# Fitting a helical minibinder to a ribbon-helix-helix protein

A protein surface that mixes aromatic rings with charged side chains poses a chemical problem. A binder has to cover the nonpolar parts closely enough to exclude water, while leaving each charge either solvated or paired. The target here, a ribbon-helix-helix domain-containing protein from Pseudomonadota, has such a surface, with tyrosines and phenylalanines lying among arginines.

Target sequence: MCELYVKADPILYESRSRSLRIRGVVTTLRLENQFWDILREIAEVDGMTTNQLITKLYDEVMEYRGEVVNFASFLRVSCTRFLAQRRDNVVDLALVPRSA

The starting design is a helical minibinder of 86 residues: MSAAERIEKLIKELITKKLSREEQKELLKEIAEIYAESGEGKQVALVVKYLSQKDSELFKAFSDALAEAYEKAQDRKDVINQFKNQ

A model of the two together, with the target as the first chain:
């Protein structure tokens, strides 16, 4: 953990805000650069752009839950699940909610 | 104490204390629960980076705890919304 704080590239832990147009509404997301990189990787696996992936996820959460609360937190959880599932190659649950 | 300060304190305990594997998983579960309530992201990014590189077992445990804590918080809101729609 000390090694993590000292050796880590600080740019990875800086947050960056991006504005996205979702269903005609401009939504601003603030995520650490590490998670933006992971989202890009997920999008590439699914054959879409990062913005297309985020829009799809927003729509799925809205359809499933009826509202979007803490969307940045949802995205971070999804990225973490993606890394864990890919790394261990263990059969587990949706990296992204599939039924949404 | 802010959620970020609480999480940072727990991360320092993980670093500085001699903990069993179960104790480490318990601390990670606590971090995940605080994160699910607060949405603070910086400390989660640090945990993800370190564990994904150093300890796949703890990383999987953290990932599972995080998803569970997040879904538990969201399920509460879903129940409330269902009542309002009646």
């Amino acid at each position: 953990m000390c090694e993590l704080y000292v050796k880590a590239d600080p740019i990875l832990y800086e947050s960056r805000s991006r504005s996205l147009r979702i269903r005609g509404v401009v939504t601003t997301l603030r995520l650490e650069n590490q998670f933006w990189d992971i989202l890009r990787e997920i999008a590439e696996v699914d054959g879409m752009t990062t913005n297309q992936l985020i829009t799809k996820l927003y729509d799925e959460v809205m359809e499933y839950r009826g509202e979007v609360v803490n969307f940045a937190s949802f995205l971070r959880v999804s990225c973490t699940r993606f890394l864990a599932q890919r790394r261990d190659n263990v059969v587990d649950l949706a990296l992204v909610p599939r039924s949404a | 104490m802010s959620a970020a300060e609480r999480i940072e304190k727990l991360i320092k305990e993980l670093i500085t204390k001699k903990l069993s594997r179960e104790e480490q998983k318990e601390l990670l579960k606590e971090i995940a629960e605080i994160y699910a309530e607060s949405g603070e992201g910086k400390q989660v990014a640090l945990v993800v980076k370190y564990l994904s590189q150093k300890d796949s077992e703890l990383f999987k445990a953290f990932s599972d705890a995080l998803a569970e804590a997040y879904e538990k918080a969201q399920d509460r809101k879903d129940v409330i919304n269902q009542f309002k729609n009646q």

Each mutant carries one substitution and is compared with the running best, which it replaces only if it ranks higher. All structures are computed, and every effect on binding reflects how a structure prediction model rates the interface, with nothing measured in the laboratory.

## Helix 4 and the loop beyond it

The first mutant changes binder aspartate 75 to glutamine. The aspartate sits in the loop after helix 4, where it forms a salt bridge with target Arg65. Predicted affinity is about the same. Gln75 finds no lasting partner, and the binder shifts, also losing the salt bridge from its Asp78 to target Arg65 and the hydrogen bond from its Asn81 to target Glu67. These polar links seem to contribute little, perhaps because water competes well for them. The starting design remains the running best.

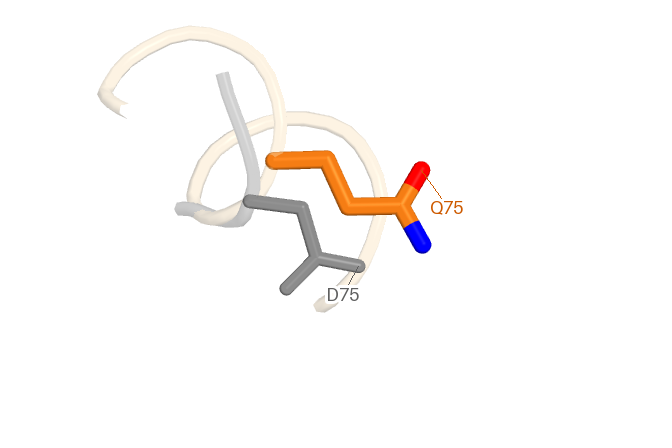
Aspartate 75 to glutamine, with the old binder laid onto the new pose, the old side chain gray and the new one orange; target residues, blue in close-ups, are too distant to appear here. Throughout, dashed lines are the polar contacts of just the one model drawn; the text follows the consensus of the predictions, so the two can differ.

Next door on helix 4, binder Gln74 rests against target Arg65. Changing glutamine 74 to serine leaves predicted binding essentially unchanged. The short serine only grazes the arginine, and the binder moves: its helix 5 loses contacts, while its Ala45 meets target Gln34 and its Ser52 meets target Leu83. The gains may offset the losses.

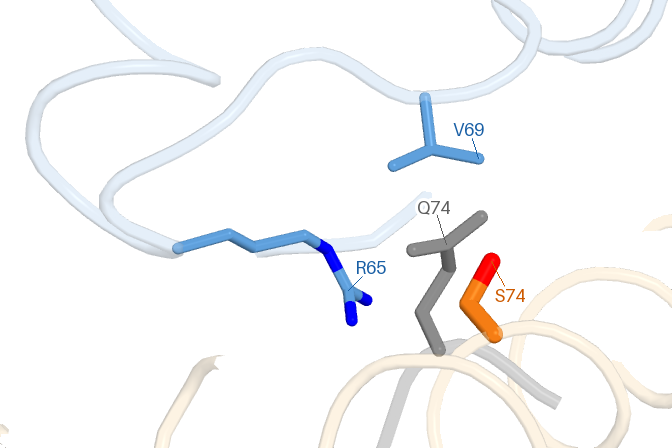
Glutamine 74 to serine, with target Arg65 and Val69.

Serine 63 to tyrosine places a large ring on helix 4, where the serine lightly touches target Thr80, Arg81 and Ala84. Predicted affinity falls. The mutant cannot be placed on the target with confidence, so its contacts are unknown. A likely explanation is that the two helices run too close together here to admit a tyrosine.

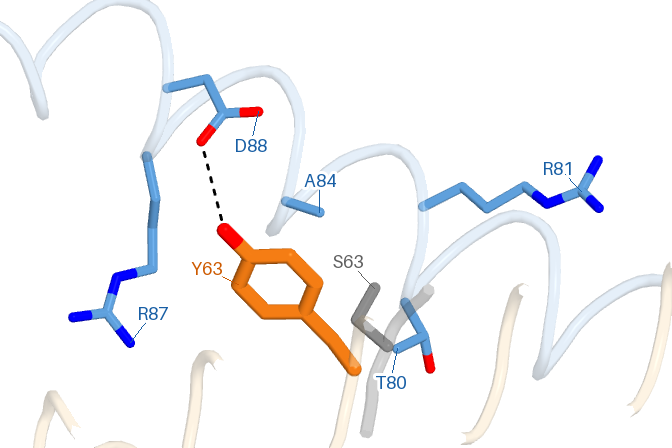
Serine 63 to tyrosine, with target Thr80, Arg81, Ala84, Arg87 and Asp88.

Glutamine 74 to methionine returns to the binder residue lying against target Arg65, this time with a flexible, nonpolar side chain. There is no appreciable change in predicted affinity. Met74 keeps the arginine contact and reaches target Val69, while binder Tyr50 gains a hydrogen bond to the backbone of target Met1. Since glutamine, serine and methionine all rank alike, this position appears permissive. Extra contacts in a model do not necessarily mean stronger predicted binding.

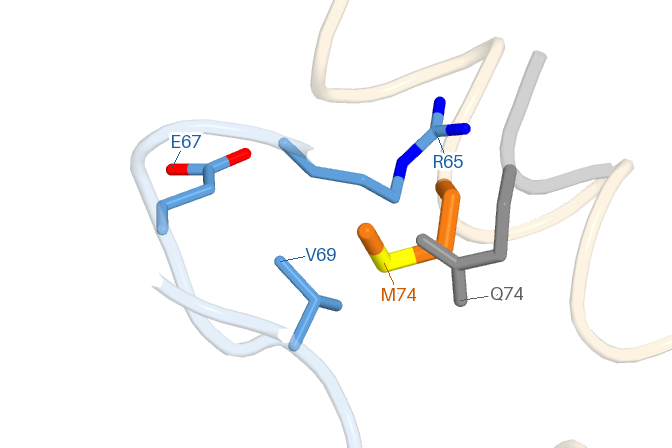
Glutamine 74 to methionine, with target Arg65, Glu67 and Val69.

## Helices 3 and 1

On binder helix 3, Val48 makes glancing contact with target Gln34, Thr80 and Leu83. With the substitution of valine 48 to lysine, predicted binding is weaker. No reliable arrangement of the complex emerges. Lysine is both longer and charged, and it may find neither room nor a compensating partner among these uncharged neighbours.

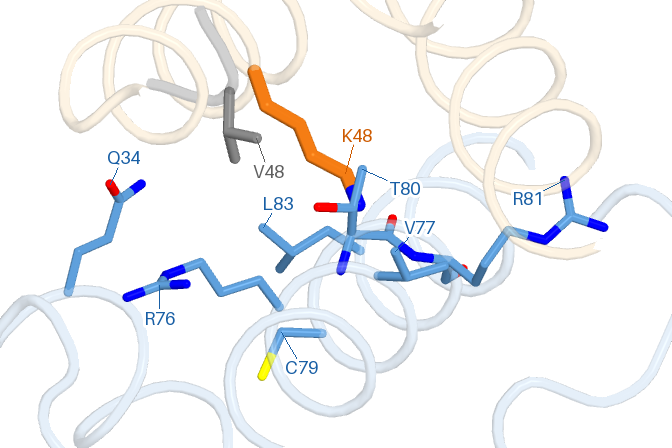
Valine 48 to lysine, laid onto the earlier design's pose, with target residues including Gln34, Thr80 and Leu83.

Glycine 41 to aspartate adds an acidic side chain near the start of helix 3, where the glycine has no consistent contact with the target. The mutant loses predicted affinity, and its position on the target is uncertain. Repulsion from nearby target Glu32 is one possible cause, and simple lack of space is another.

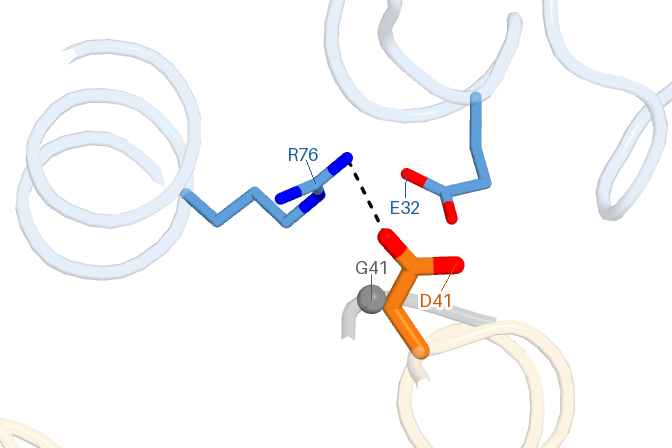
Glycine 41 to aspartate, with target Glu32 and Arg76.

On helix 1, binder Ile11 lies against target Tyr5. When the mutant changes isoleucine 11 to phenylalanine, predicted affinity rises, and this design becomes the running best. The new ring has no steady contact with the target in this model. Elsewhere, binder Ser63 settles against target Thr80, while binder Ile15 leaves target Met1 and binder Tyr50 leaves target Leu4. These contacts do not explain the gain.

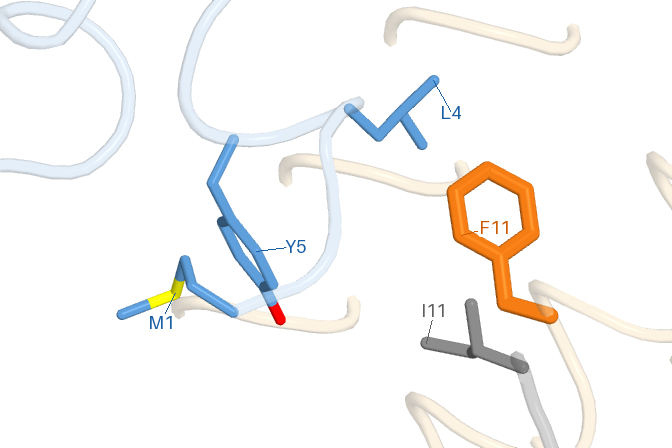
Isoleucine 11 to phenylalanine, with target Met1, Leu4 and Tyr5.

With Phe11 carried forward, binder Gly41 just brushes target Glu32, Phe35 and Arg76. Changing glycine 41 to arginine makes predicted binding far weaker, and the model offers no trustworthy placement. An acid and a base both do harm here, so the sign of the charge cannot be the whole explanation. More probably, the target approaches so closely that neither side chain fits.

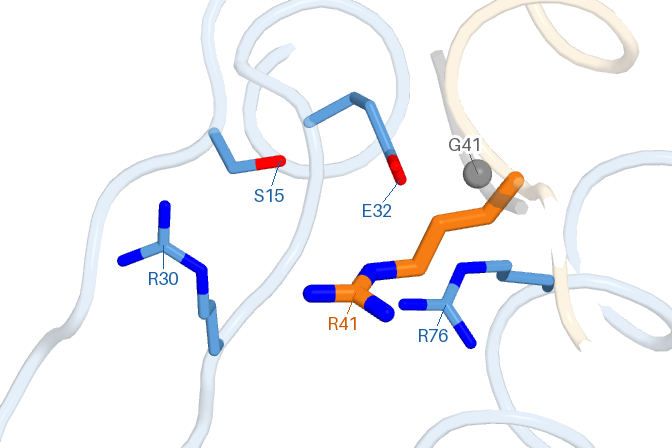
Glycine 41 to arginine, with target Ser15, Arg30, Glu32 and Arg76.

## Along the target helix from Ser73 to Arg87

Alanine 67 to serine adds a hydroxyl to a helix 4 residue that sits at the edge of contact with target Val77 and Arg81. Predicted affinity holds level. Serine touches the same residues just as lightly, which suggests that either small side chain is acceptable. The running best keeps its alanine.

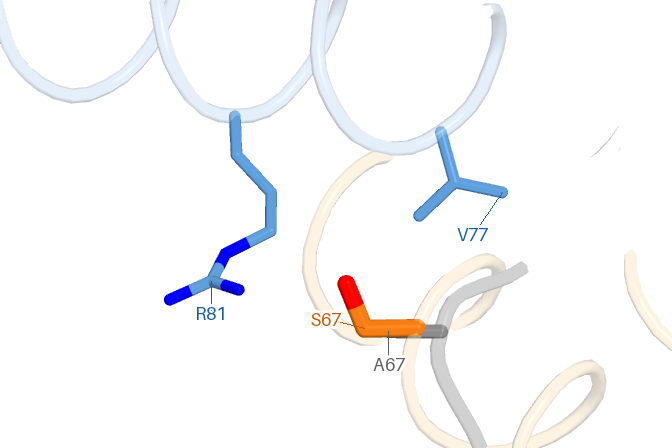
Alanine 67 to serine, with target Val77 and Arg81.

Binder Tyr35, on helix 2, both presses against target Ser73 and Arg76 and hydrogen bonds to them. Tyrosine 35 to phenylalanine removes only the hydroxyl. Predicted binding is about as strong as before, and the substitution is not retained. The hydrogen bonds disappear, but the ring keeps its contacts, and binder Tyr70 gains one with target Val77. The ring probably matters more than the hydroxyl, since an interface hydrogen bond often merely replaces one made with water.

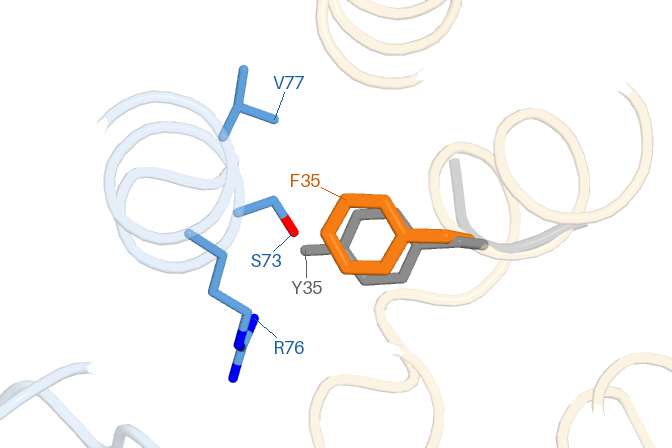
Tyrosine 35 to phenylalanine, with target Ser73, Arg76 and Val77.

Another binder ring, Phe59 on helix 4, covers target Thr80, Leu83 and Ala84. On changing phenylalanine 59 to arginine, predicted affinity falls sharply. The model no longer settles on a dependable complex. These target residues offer mostly methyl groups, so arginine would presumably give up hydrophobic packing and put a charge where it is poorly solvated.

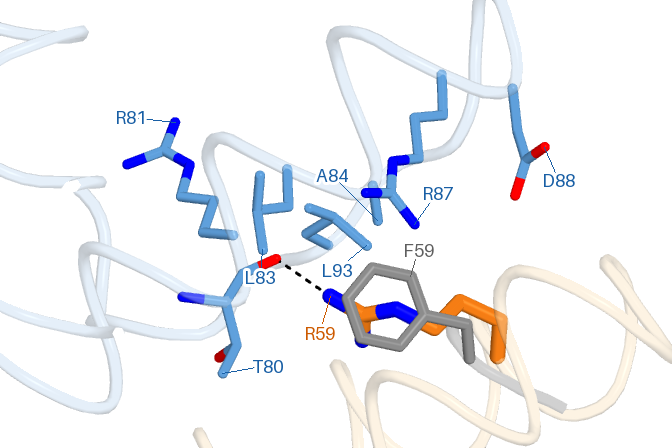
Phenylalanine 59 to arginine, with target residues including Thr80, Leu83, Ala84 and Arg87.

## The contact face of helix 3

Valine 48 to isoleucine adds a single carbon to the binder side chain that skims target Gln34, Thr80 and Leu83. Predicted binding weakens, even though Ile48 makes fuller contact with target Thr80 and also meets target Phe35. Both isoleucine and lysine are larger than valine, and both rank lower, so limited space is the simplest shared explanation. Added bulk could hold the neighbouring surfaces slightly apart.

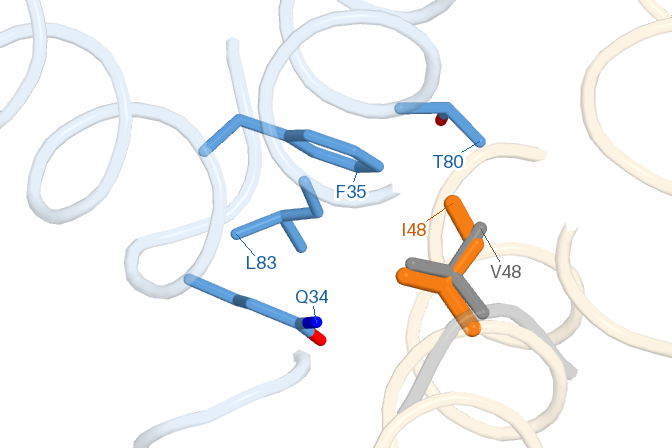
Valine 48 to isoleucine, with target Gln34, Phe35, Thr80 and Leu83.

Binder Leu46 leans on target Tyr13 in the running best. Leucine 46 to isoleucine keeps the size and moves the branch point closer to the backbone. Predicted binding is stronger, and Ile46 joins Phe11 in the running best. The isoleucine retains target Tyr13 and reaches target Met1, while binder Lys49 also comes to rest on that tyrosine. Because the two amino acids are isomers, the gain most likely comes from shape.

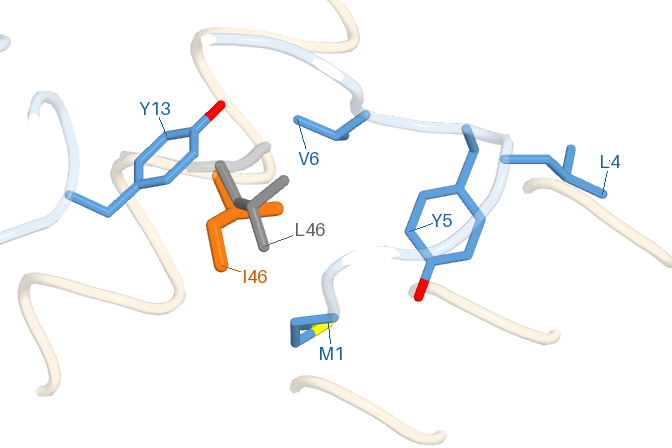
Leucine 46 to isoleucine, with target Met1, Leu4, Tyr5, Val6 and Tyr13.

One helical turn away, binder Lys42 lies along target Tyr13 and makes a backbone hydrogen bond to target Glu32. The substitution of lysine 42 to serine lowers predicted affinity. Serine preserves that bond and adds one to the backbone of target Tyr13, but the packing against the tyrosine is lost, both here and at binder Lys49. Lysine has a long hydrocarbon stem, which seems to be worth more at this spot than the new hydrogen bond.

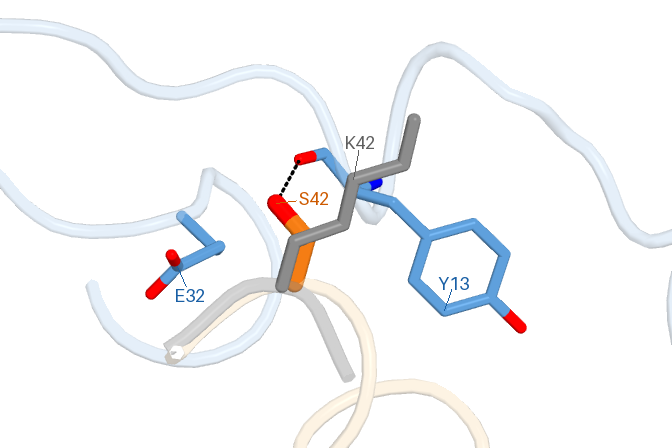
Lysine 42 to serine, with target Tyr13 and Glu32.

Toward the other end of helix 3, binder Ser52 forms a backbone hydrogen bond with target Arg87. For serine 52 to proline, predicted binding comes out weaker. The bond is gone and proline hardly reaches the arginine. Binder Val48 gains a contact with target Phe35, but binder Tyr35, Ala45 and Lys49 all give up some packing. Proline lacks the amide hydrogen that a helix uses, so a distortion of helix 3 could account for these scattered changes.

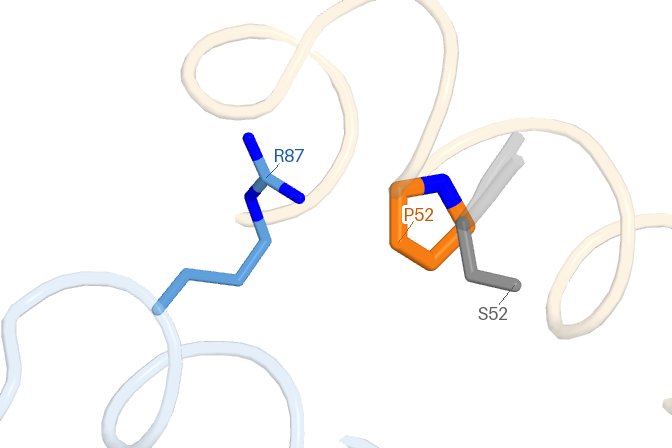
Serine 52 to proline, with target Arg87.

Valine 44 to leucine lengthens a helix 3 side chain that only just reaches target Phe35. Predicted affinity rises markedly, and the running best now carries Leu44 as well. The leucine sits against target Phe35 and Arg76. Further contacts appear between binder Lys49 and target Val6, binder Ser63 and target Arg81, and binder Leu66 and target Val77. Leucine probably fills a gap that valine leaves open, and its greater preference for helices may help too.

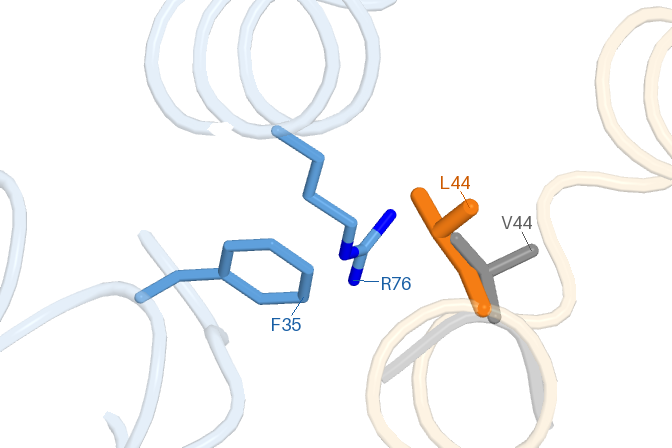
Valine 44 to leucine, with target Phe35 and Arg76.

## Helix 5

Phenylalanine 83 to aspartate exchanges a ring for a charge on binder helix 5, at a position with no persistent target contact. Predicted affinity stays much the same, so the running best stands. Asp83 also stays clear of the target, while binder Lys49 gains a contact with target Leu12 and binder Glu8 loses one with target Met1. Even a drastic chemical change appears to matter little to the interface here, although this says little about the binder's own stability.

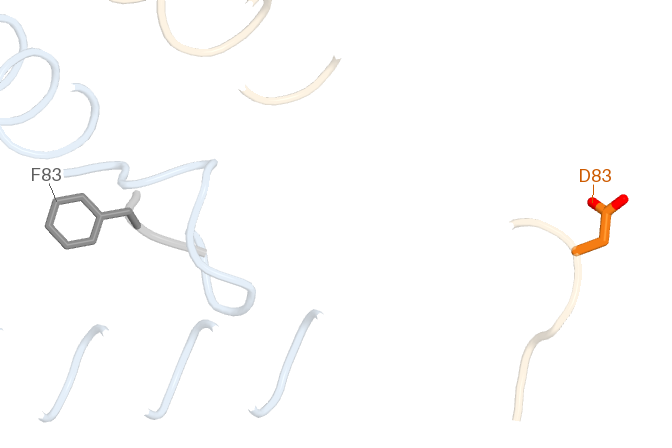
Phenylalanine 83 to aspartate, with the old binder laid onto the new pose and no target residue near enough to draw.

## The interface as a whole

The best design overall combines isoleucine 11 to phenylalanine, leucine 46 to isoleucine and valine 44 to leucine. Its predicted binding is far stronger than that of the starting design, and its interface is modelled with confidence.

Final sequence: MSAAERIEKLFKELITKKLSREEQKELLKEIAEIYAESGEGKQLAIVVKYLSQKDSELFKAFSDALAEAYEKAQDRKDVINQFKNQ

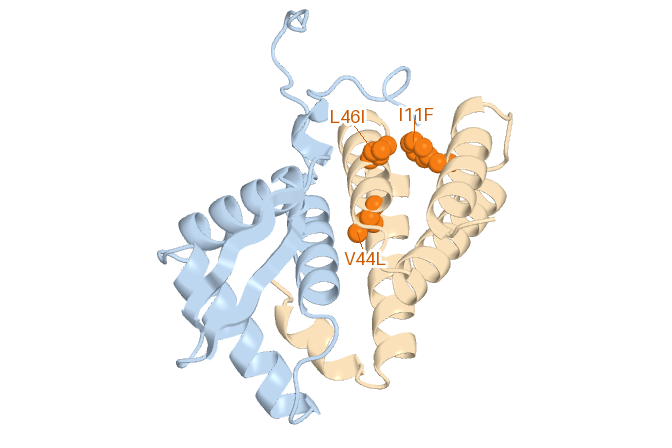
The whole final complex, with the target pale blue, the binder pale orange and the side chains that differ from the start as orange spheres.

The predictions favor closely fitted nonpolar side chains on binder helices 3 and 4. On helix 3, that means leucine at position 44 against target Phe35 and Arg76, with isoleucine at 46 and the long stem of lysine at 42 against target Tyr13. On helix 4, it means keeping phenylalanine at 59 over target Thr80, Leu83 and Ala84. Phenylalanine is also preferred at binder position 11, which touches target Cys2 and Val6 in the final model, though the reason for its benefit remains unclear. At binder position 35, either tyrosine or phenylalanine serves.

Between these larger residues, the predictions favor keeping binder Gly41, Val48 and Ser63 small. They argue against added bulk at those positions, against the charged residues tried at 41, 48 and 59, and against proline at 52. They are largely indifferent to the polar links around target Arg65, and respond much more to how well each side chain matches the space along the helices.